Target, NIF system FeS cluster assembly NifU N-terminal domain-containing protein from Candidatus Curtissbacteria: MDLYREEILEHWQNPSNFGKFDDADLVINQVNPLCGDKVTFFFKFSQKHLRGGVRASSREHLGGDLSDVMIDDVSFTGSGCAISVASSSMLSEYMKGKKVSSLSKLTGDKVLGLIGGPVTPARLKCAFLPLEVIRKLKDNI
Starting nanobody, the first template, with both chains numbered sequentially: QVQLVESGGGLVQPGRSLRLSCAASGYTISDKYLAWYRQAPGKQRELVASITTDGITYYADSVKGRFTISRDNGKNTVYLQMNSLKPEDTAVYYCNVIEDNYWGQGTQVTVSS

Predicted complex (target, then binder):
């Protein structure tokens, strides 16, 4: 049994942003195929950087200037080990107010830094589950 | 398109060595966590070895002291040197980019008398 840092235990037991949005702009699911951990992220995007402040319905507008799309709010649900839940909780806090373009630059090292440092190698896939969601976020915006 | 291609597998006798290679194309591995996994028939895929961006390595207890993971960022390639092979090492070996969840198609290693 791994000893978990206090931050991981807190975010596992009382995860930030846990729940779902009825009116999410984008919903992304991810499963760790090795252990079956699951996470679902619900995103709301800020419209303040889009032309006229009106929610864009045109695919060309979204595809042509996605660098201005910002995360207004995020929530997640899921099940799994303490590391995957805690990582999702901490990364959900980090995502708020960030541009999608800046999130696409996150590395595994940065994610481990955000959760307070390295995890055992067996837990790397758990720690990186929400990063895989971010990879899909870029692909869907 | 991202491709991970494993090579170097084969049929060998116990006690012999093999070196697996995994070449990435359409994707740069220099800032990525890399791993080798293996899957024997009827078993779950298991972590064999991993290597961090800084070269820190991990090995499963069953292979520690016999296997060595290494990376060559200039060749965009990760390696697994497998020494003193045993029949229980028989499996399909997969390379994996951990944080982006990319997998190769696998290379068969069979260790049999």
């Amino acid at each position: 049994m791994d000893l978990y840092r206090e931050e991981i235990l807190e975010h596992w037991q009382n995860p930030s942003n846990f729940g779902k949005f009825d009116d999410a702009d984008l919903v992304i699911n991810q499963v760790n195929p090795l252990c079956g951990d699951k996470v679902t992220f619900f995103f709301k995007f800020s419209q303040k950087h889009l032309r006229g402040g009106v929610r864009a319905s045109s695919r060309e507008h979204l595809g042509g200037d996605l660098s201005d799309v910002m995360i207004d709010d995020v929530s997640f649900t899921g099940s799994g080990c303490a590391i995957s839940v805690a990582s999702s909780s901490m990364l959900s806090e980090y995502m708020k107010g960030k541009k999608v373009s800046s999130l696409s630059k996150l590395t595994g090292d940065k994610v481990l830094g955000l959760i307070g440092g390295p995890v055992t190698p067996a837990r790397l896939k758990c720690a990186f589950l929400p990063l895989e969601v971010i990879r899909k976020l870029k692909d869907n915006i | 398109q991202v491709q991970l291609v494993e090579s170097g597998g084969g049929l060998v006798q116990p006690g012999r060595s093999l070196r697996l290679s995994c070449a990435a194309s359409g994707y740069t591995i220099s800032d990525k966590y890399l791993a080798w996994y293996r899957q024997a028939p009827g078993k779950q895929r298991e972590l064999v070895a991993s290597i961090t961006t800084d070269g820190i390595t991990y090995y499963a207890d069953s292979v520690k002291g016999r296997f060595t993971i290494s990376r060559d960022n200039g060749k965009n390639t990760v390696y697994l040197q497998m020494n003193s092979l045993k029949p229980e090492d028989t499996a399909v070996y997969y390379c994996n980019v951990i944080e982006d969840n990319y997998w190769g198609q696998g290379t068969q290693v069979t260790v049999s008398s």

Every structure here is modelled, and every verdict on binding comes from computed interface predictions; no affinity has been measured.

The first mutant carries N96Q, in CDR3. In the template, Asn96 hydrogen-bonds to the target's Lys125, which lies on a helix. If I had to sum up the predicted effect of N96Q in a word, it'd be worse. The template stays as it is. The model doesn't settle on a position for Gln96, so its contacts can't be read. Gln carries the same amide group on a longer side chain, so the likely problem is length rather than polarity.

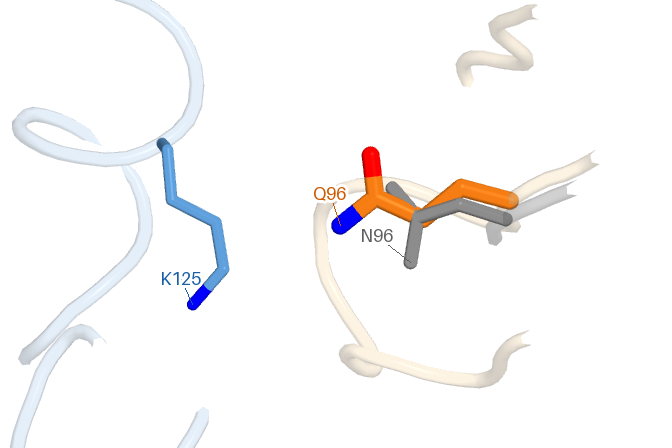
N96Q in close-up, with the old side chain in gray, the new one in orange and the target's Lys125 in blue. The close-ups each come from a single predicted structure, whose polar contacts are dashed; the text counts only contacts that most of the models share.

The next mutant carries D100E, also in CDR3. Asp100 packs against the target's Arg135 and forms a salt bridge with it. In the event of D100E, predicted affinity for the target will probably stay put, and the template is kept. Glu100 holds on to both the packing and the salt bridge, and its backbone adds a hydrogen bond to the target's Lys125. Elsewhere, the binder's Leu47 now packs on the target's Pro121. The two acids carry the same negative charge, which probably explains why so little changes.

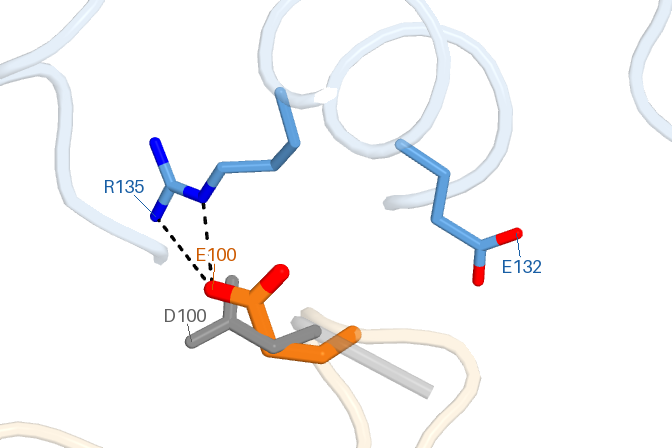
D100E in close-up, with the target's Glu132 and Arg135.

Now a double mutant, T52Y in CDR2 with E99D in CDR3. Thr52 has no steady contact with the target, while Glu99 packs on the target's Phe128 and Leu131. The pair yields a binder that, compared to the running best, is predicted to grip the target less firmly. Neither mutation is carried forward. Neither new side chain is placed with confidence, so the contacts don't say which one does the harm. Tyr is much bulkier than Thr, and Asp is shorter than Glu; either change could plausibly matter.

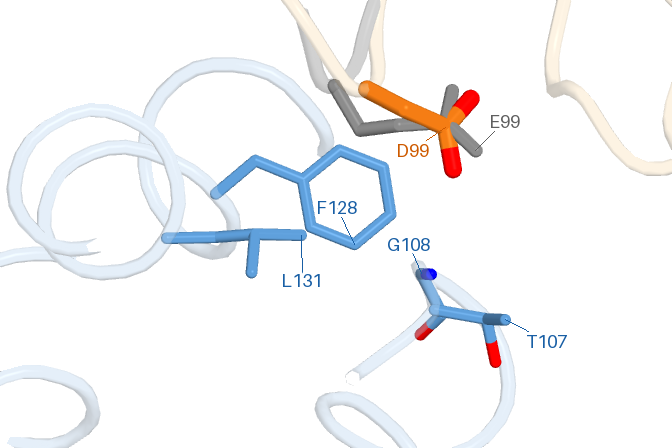
E99D in close-up, the mutant laid onto the earlier design's pose, with the target's Thr107, Gly108, Phe128 and Leu131.

The next mutant carries I56S, in CDR2. Ile56 makes no steady contact with the target. If I had to sum up the predicted effect of I56S in a word, it'd be better. The mutation is kept, and the template now has Ser56. Ser56 makes no steady contact either, so the contacts don't explain the gain. One cautious inference is that a small polar side chain suits a spot off the interface better than a greasy one.

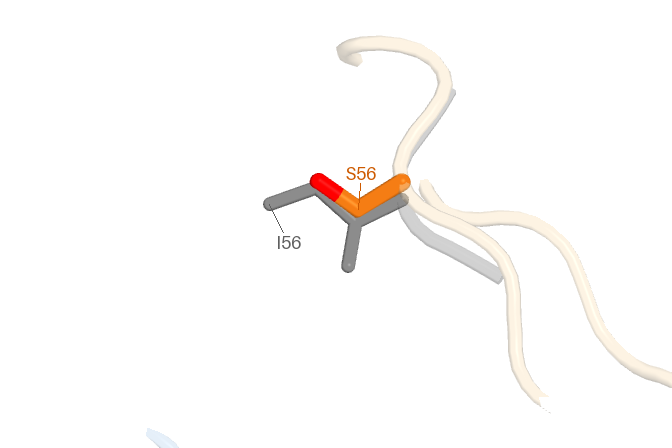
I56S in close-up, with no target residue near enough to be drawn.

Two CDR2 mutations come next, S50A and Y58F. Ser50 only grazes the target's Pro121, and Tyr58 packs against that same proline. In the event of S50A plus Y58F, predicted affinity for the target will probably decrease, so the template keeps Ser50 and Tyr58. Neither new side chain has a reliable position in the model. Both mutations remove a hydroxyl group, and that shared loss of polarity may be the cost, but the pair can't be split.

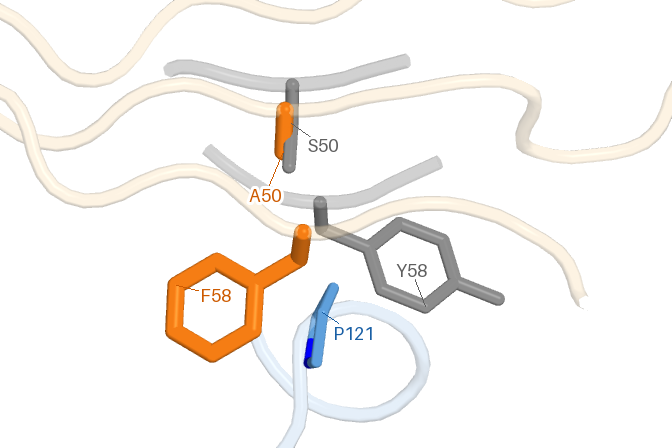
Y58F and S50A in close-up, with the target's Pro121.

The next mutant carries Y33H, in CDR1. Tyr33 hydrogen-bonds to the target's Asp109 and packs on Asp109, Leu112, Leu124 and Phe128, all on target helices. Y33H yields a binder that, compared to the running best, is predicted to grip the target just as firmly. With no gain, Tyr33 stays in the template. His33 still packs on Leu124 and Phe128 but gives up the hydrogen bond and its contacts with Asp109 and Leu112. His is also aromatic, and a flat ring against those two hydrophobic residues may be enough to hold the level.

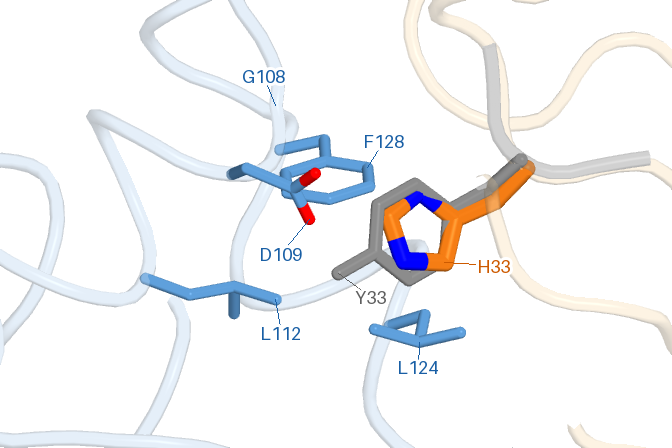
Y33H in close-up, with the target's Gly108, Asp109, Leu112, Leu124 and Phe128.

The next mutant carries V97W, in CDR3. Val97 makes only marginal contact with the target's Lys125. If I had to sum up the predicted effect of V97W in a word, it'd be worse. The template keeps Val97. For all its size, Trp97 touches Lys125 no more than Val97 does. Around it, the backbone of Asp100 gains a hydrogen bond to Lys125, while the binder's Asn101 loses its hydrogen bond to Lys125 and its packing on the target's Glu132. The bulky ring probably disturbs its neighbors without earning a contact of its own.

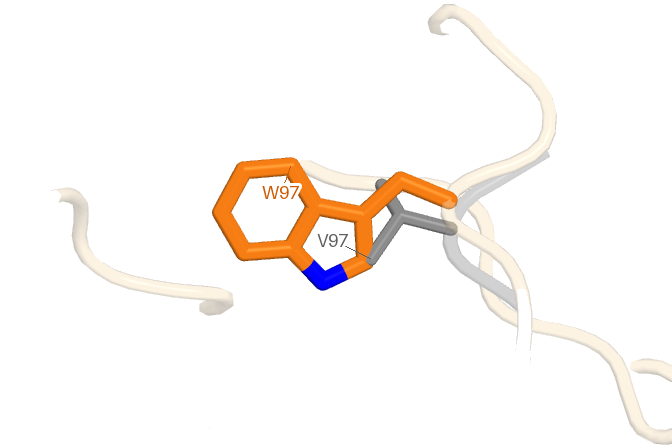
V97W in close-up, with no target residue near enough to be drawn.

Position 33 again, this time Y33S. The template's Tyr33 has the contacts already described: the hydrogen bond to the target's Asp109 and the packing on Asp109, Leu112, Leu124 and Phe128. In the event of Y33S, predicted affinity for the target will probably decrease, and by a large margin. Tyr33 stays. The model gives Ser33 no dependable position. Ser can still hydrogen-bond, but it has no ring to cover the hydrophobic residues, which is the likely reason it falls so far below His.

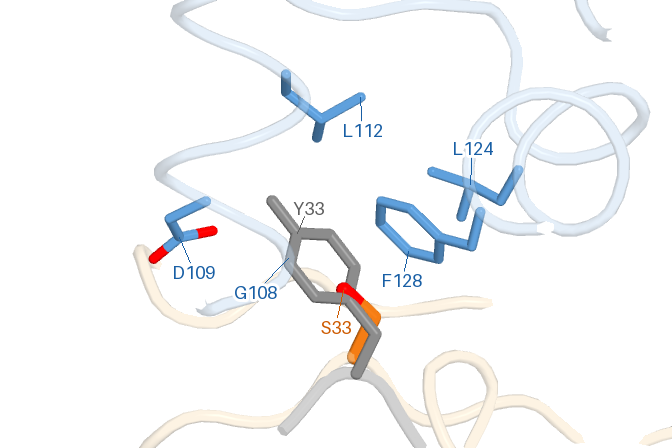
Y33S in close-up, with the target's Gly108, Asp109, Leu112, Leu124 and Phe128.

Back to CDR3 for D100H. Asp100 has its packing and salt bridge with the target's Arg135. D100H yields a binder that, compared to the running best, is predicted to grip the target more firmly. It is kept, and the template now has Ser56 and His100. The salt bridge is gone, but His100 packs on the target's Leu131 and Arg135, hydrogen-bonds to Glu132, and makes a backbone hydrogen bond to Lys125. Nearby, Asn101 now packs on the target's Pro33 and makes a backbone hydrogen bond to Glu132, though it loses its bond to Lys125; Tyr102 packs on Arg135; and the binder's Lys32 no longer sits close to the like-charged Arg135. A ring that is both aromatic and polar probably suits this mixed patch better than a lone negative charge.

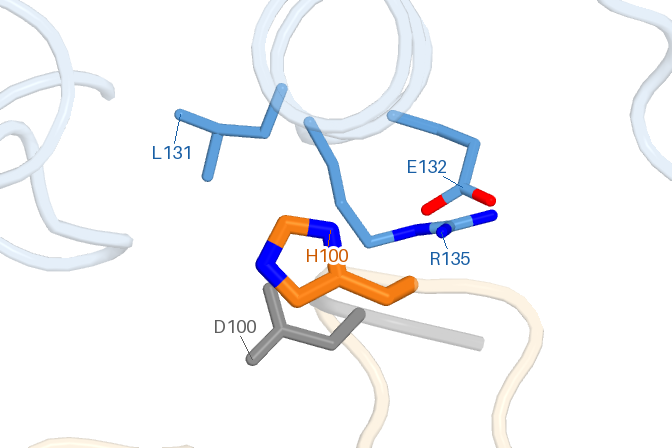
D100H in close-up, with the target's Leu131, Glu132 and Arg135.

The next mutant pairs Y33R in CDR1 with N96R in CDR3. Tyr33 has its hydrogen bond and packing on the target's helices, and Asn96 its hydrogen bond to Lys125. If I had to sum up the predicted effect of Y33R plus N96R in a word, or two, it'd be far worse. The template is unchanged. Neither Arg is placed with confidence. A positive charge at 96 would probably be repelled by Lys125, and Arg33 lacks an aromatic ring, but the two effects aren't separated.

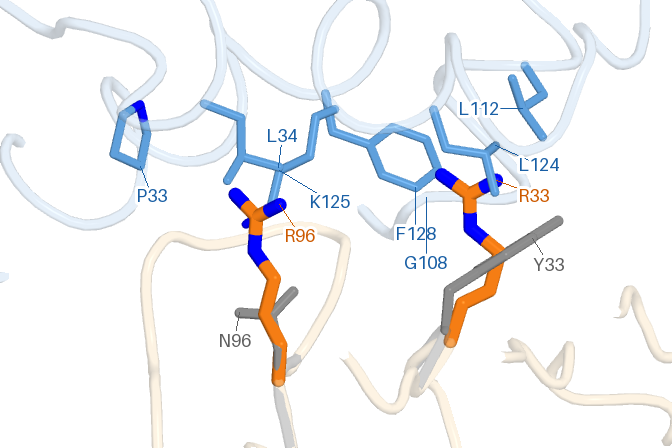
Y33R and N96R in close-up, the mutant laid onto the earlier design's pose, with the target's Pro33, Leu34, Gly108, Leu112, Leu124, Lys125 and Phe128.

Two CDR2 mutations follow, T52Y and Y58D. Thr52 has no steady contact with the target, and Tyr58 packs on the target's Pro121. In the event of T52Y plus Y58D, predicted affinity for the target will probably decrease sharply. Both original residues stay. The model is unsure of both new side chains. Asp58 is small and charged, a poor replacement for a ring against proline, but T52Y may share the blame.

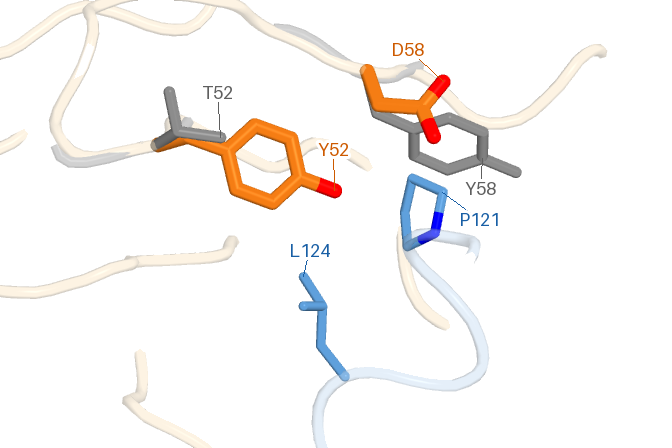
T52Y and Y58D in close-up, the mutant laid onto the earlier design's pose, with the target's Pro121 and Leu124.

The next mutant carries E99L, in CDR3. In the current template, Glu99 packs on the target's Gly108, Phe128 and Leu131. E99L yields a binder that, compared to the running best, is predicted to grip the target far less firmly. Glu99 stays. Leu99 has no trustworthy position in the model. Given hydrophobic neighbors such as Phe128 and Leu131, a greasy side chain might look welcome, and the contacts don't explain why it isn't; the lost negative charge is one possibility.

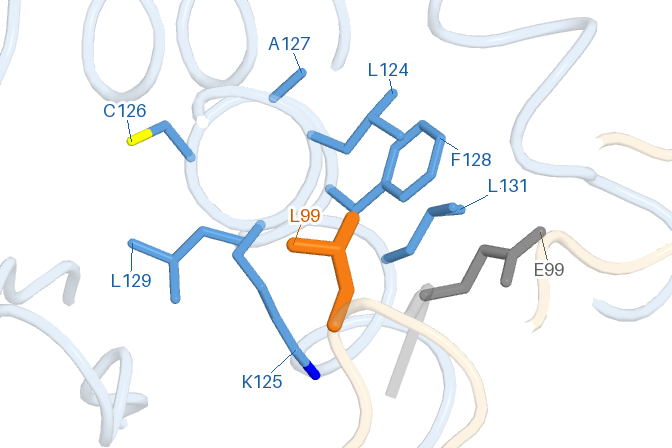
E99L in close-up, the mutant laid onto the earlier design's pose, with the target's Leu124, Lys125, Cys126, Ala127, Phe128, Leu129 and Leu131.

One residue back in CDR3 comes I98V. Ile98 packs on the target's Leu124, Lys125 and Phe128, and its backbone hydrogen-bonds to Lys125. If I had to sum up the predicted effect of I98V in a word, it'd be neutral. Ile98 remains in the template. Val98 keeps every one of those contacts, and the side chain of Asn101 picks up a hydrogen bond to the backbone of the target's Val31. Val is a slightly smaller hydrophobic residue of similar shape, which probably accounts for the tie.

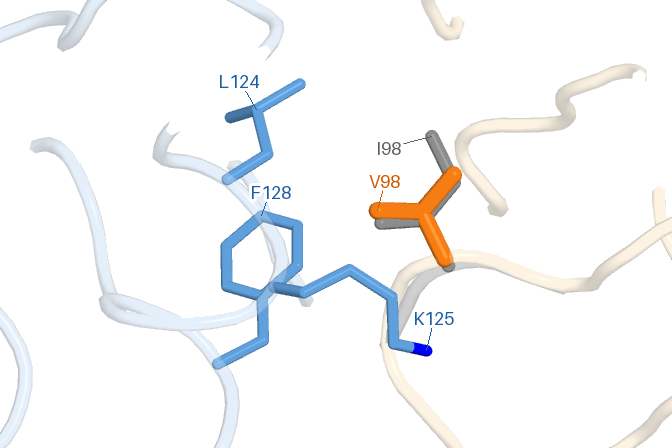
I98V in close-up, with the target's Leu124, Lys125 and Phe128.

The next mutant pairs N101D with Y102F, at the end of CDR3. Asn101 packs on the target's Pro33 and Glu132 and makes a backbone hydrogen bond to Glu132; Tyr102 packs on Arg135. In the event of N101D plus Y102F, predicted affinity for the target will probably increase. Both are kept, so the template now has Ser56, His100, Asp101 and Phe102. Asp101 keeps its backbone bond and its packing on Glu132 but leaves Pro33, and Phe102 still packs on Arg135. Nothing in these contacts explains the gain, and it can't be assigned to either mutation alone.

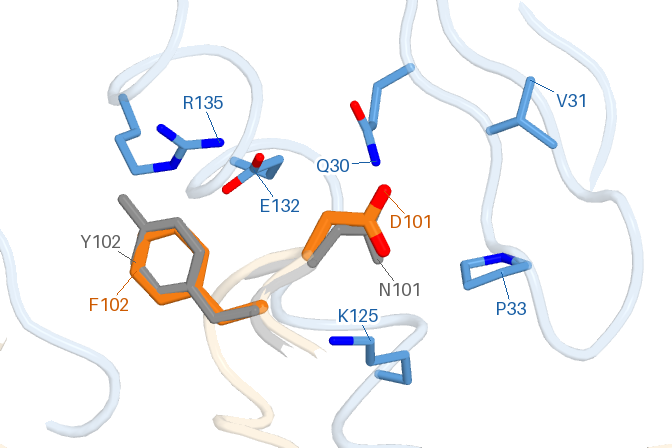
N101D and Y102F in close-up, with the target's Gln30, Val31, Pro33, Lys125, Glu132 and Arg135.

Position 33 returns with Y33F. In this template, Tyr33 packs on the target's Gly108, Asp109, Leu112, Leu124 and Phe128 and hydrogen-bonds to Asp109. Y33F yields a binder that, compared to the running best, is predicted to grip the target just as firmly. Tyr33 is retained. Phe33 keeps all of the packing and loses only the hydrogen bond. The aromatic ring therefore seems to matter more here than the hydroxyl.

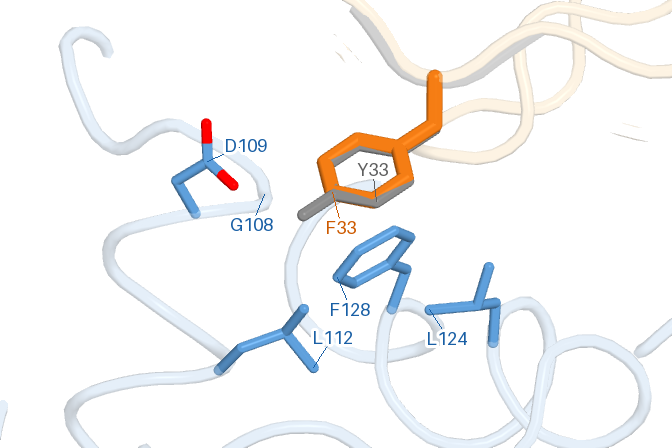
Y33F in close-up, with the target's Gly108, Asp109, Leu112, Leu124 and Phe128.

Next is N96W, in CDR3. Asn96 still hydrogen-bonds to the target's Lys125. If I had to sum up the predicted effect of N96W in a word, or two, it'd be far worse. Asn96 stays. The whole binder shifts in the model: Trp96 loses the bond to Lys125 and merely brushes the target's Asp25, Tyr33 no longer packs on Gly108 or Asp109, and Arg45 comes off Leu34. Trp is probably too large for this spot.

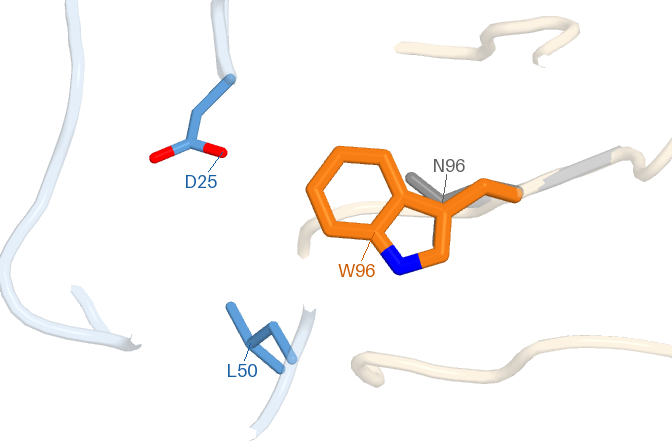
N96W in close-up, the old binder laid onto the new pose, with the target's Asp25 and Leu50.

The best design is therefore the template with I56S, D100H, N101D and Y102F. It is predicted to bind far better than the starting nanobody, though its modelled interface earns only moderate confidence.

Final nanobody: QVQLVESGGGLVQPGRSLRLSCAASGYTISDKYLAWYRQAPGKQRELVASITTDGSTYYADSVKGRFTISRDNGKNTVYLQMNSLKPEDTAVYYCNVIEHDFWGQGTQVTVSS

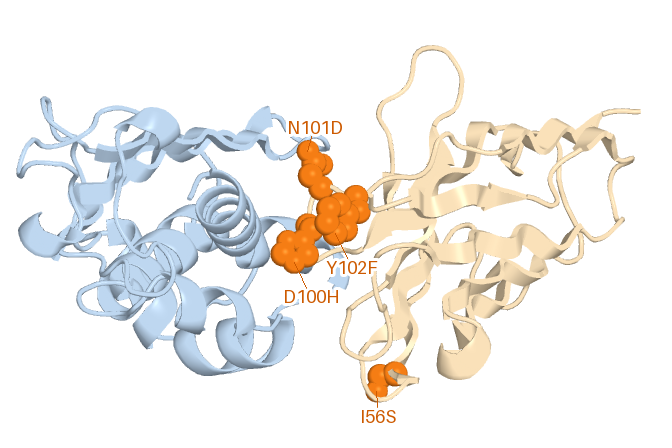
The whole final complex, with the target in pale blue, the binder in pale orange and the side chains that differ from the start as orange spheres.

What this target wants, as far as the predictions go, is a CDR3 laid along the helix around Lys125, Phe128 and Glu132, with an aromatic residue from CDR1 beside it. At 33, they favor a ring: Tyr, Phe and His come out level, Ser falls far behind, and Arg fails badly in company with N96R. At 96, they favor Asn, compact and polar, facing Lys125; Gln is worse and Trp far worse. At 98, Ile and Val serve equally well against Leu124 and Phe128. At 99, they favor keeping Glu, since Leu is far worse and Asp is worse in a pair. At 100, His beats Asp, while Glu only matches Asp. Asp101 with Phe102 is favored as a pair, each one's share unknown.

Around these, the predictions advise against bulk at 97, where Trp costs more than it brings. In CDR2, Ser is favored over Ile at 56 for reasons the contacts don't show. Tyr58 on Pro121 looks worth keeping and Tyr at 52 worth avoiding, but both lessons rest on paired mutations. Thr53, bonded to Asp109, and the framework residues Tyr37, Arg45 and Trp103, packed on Leu34, are never varied, so their importance is only suggested by their contacts.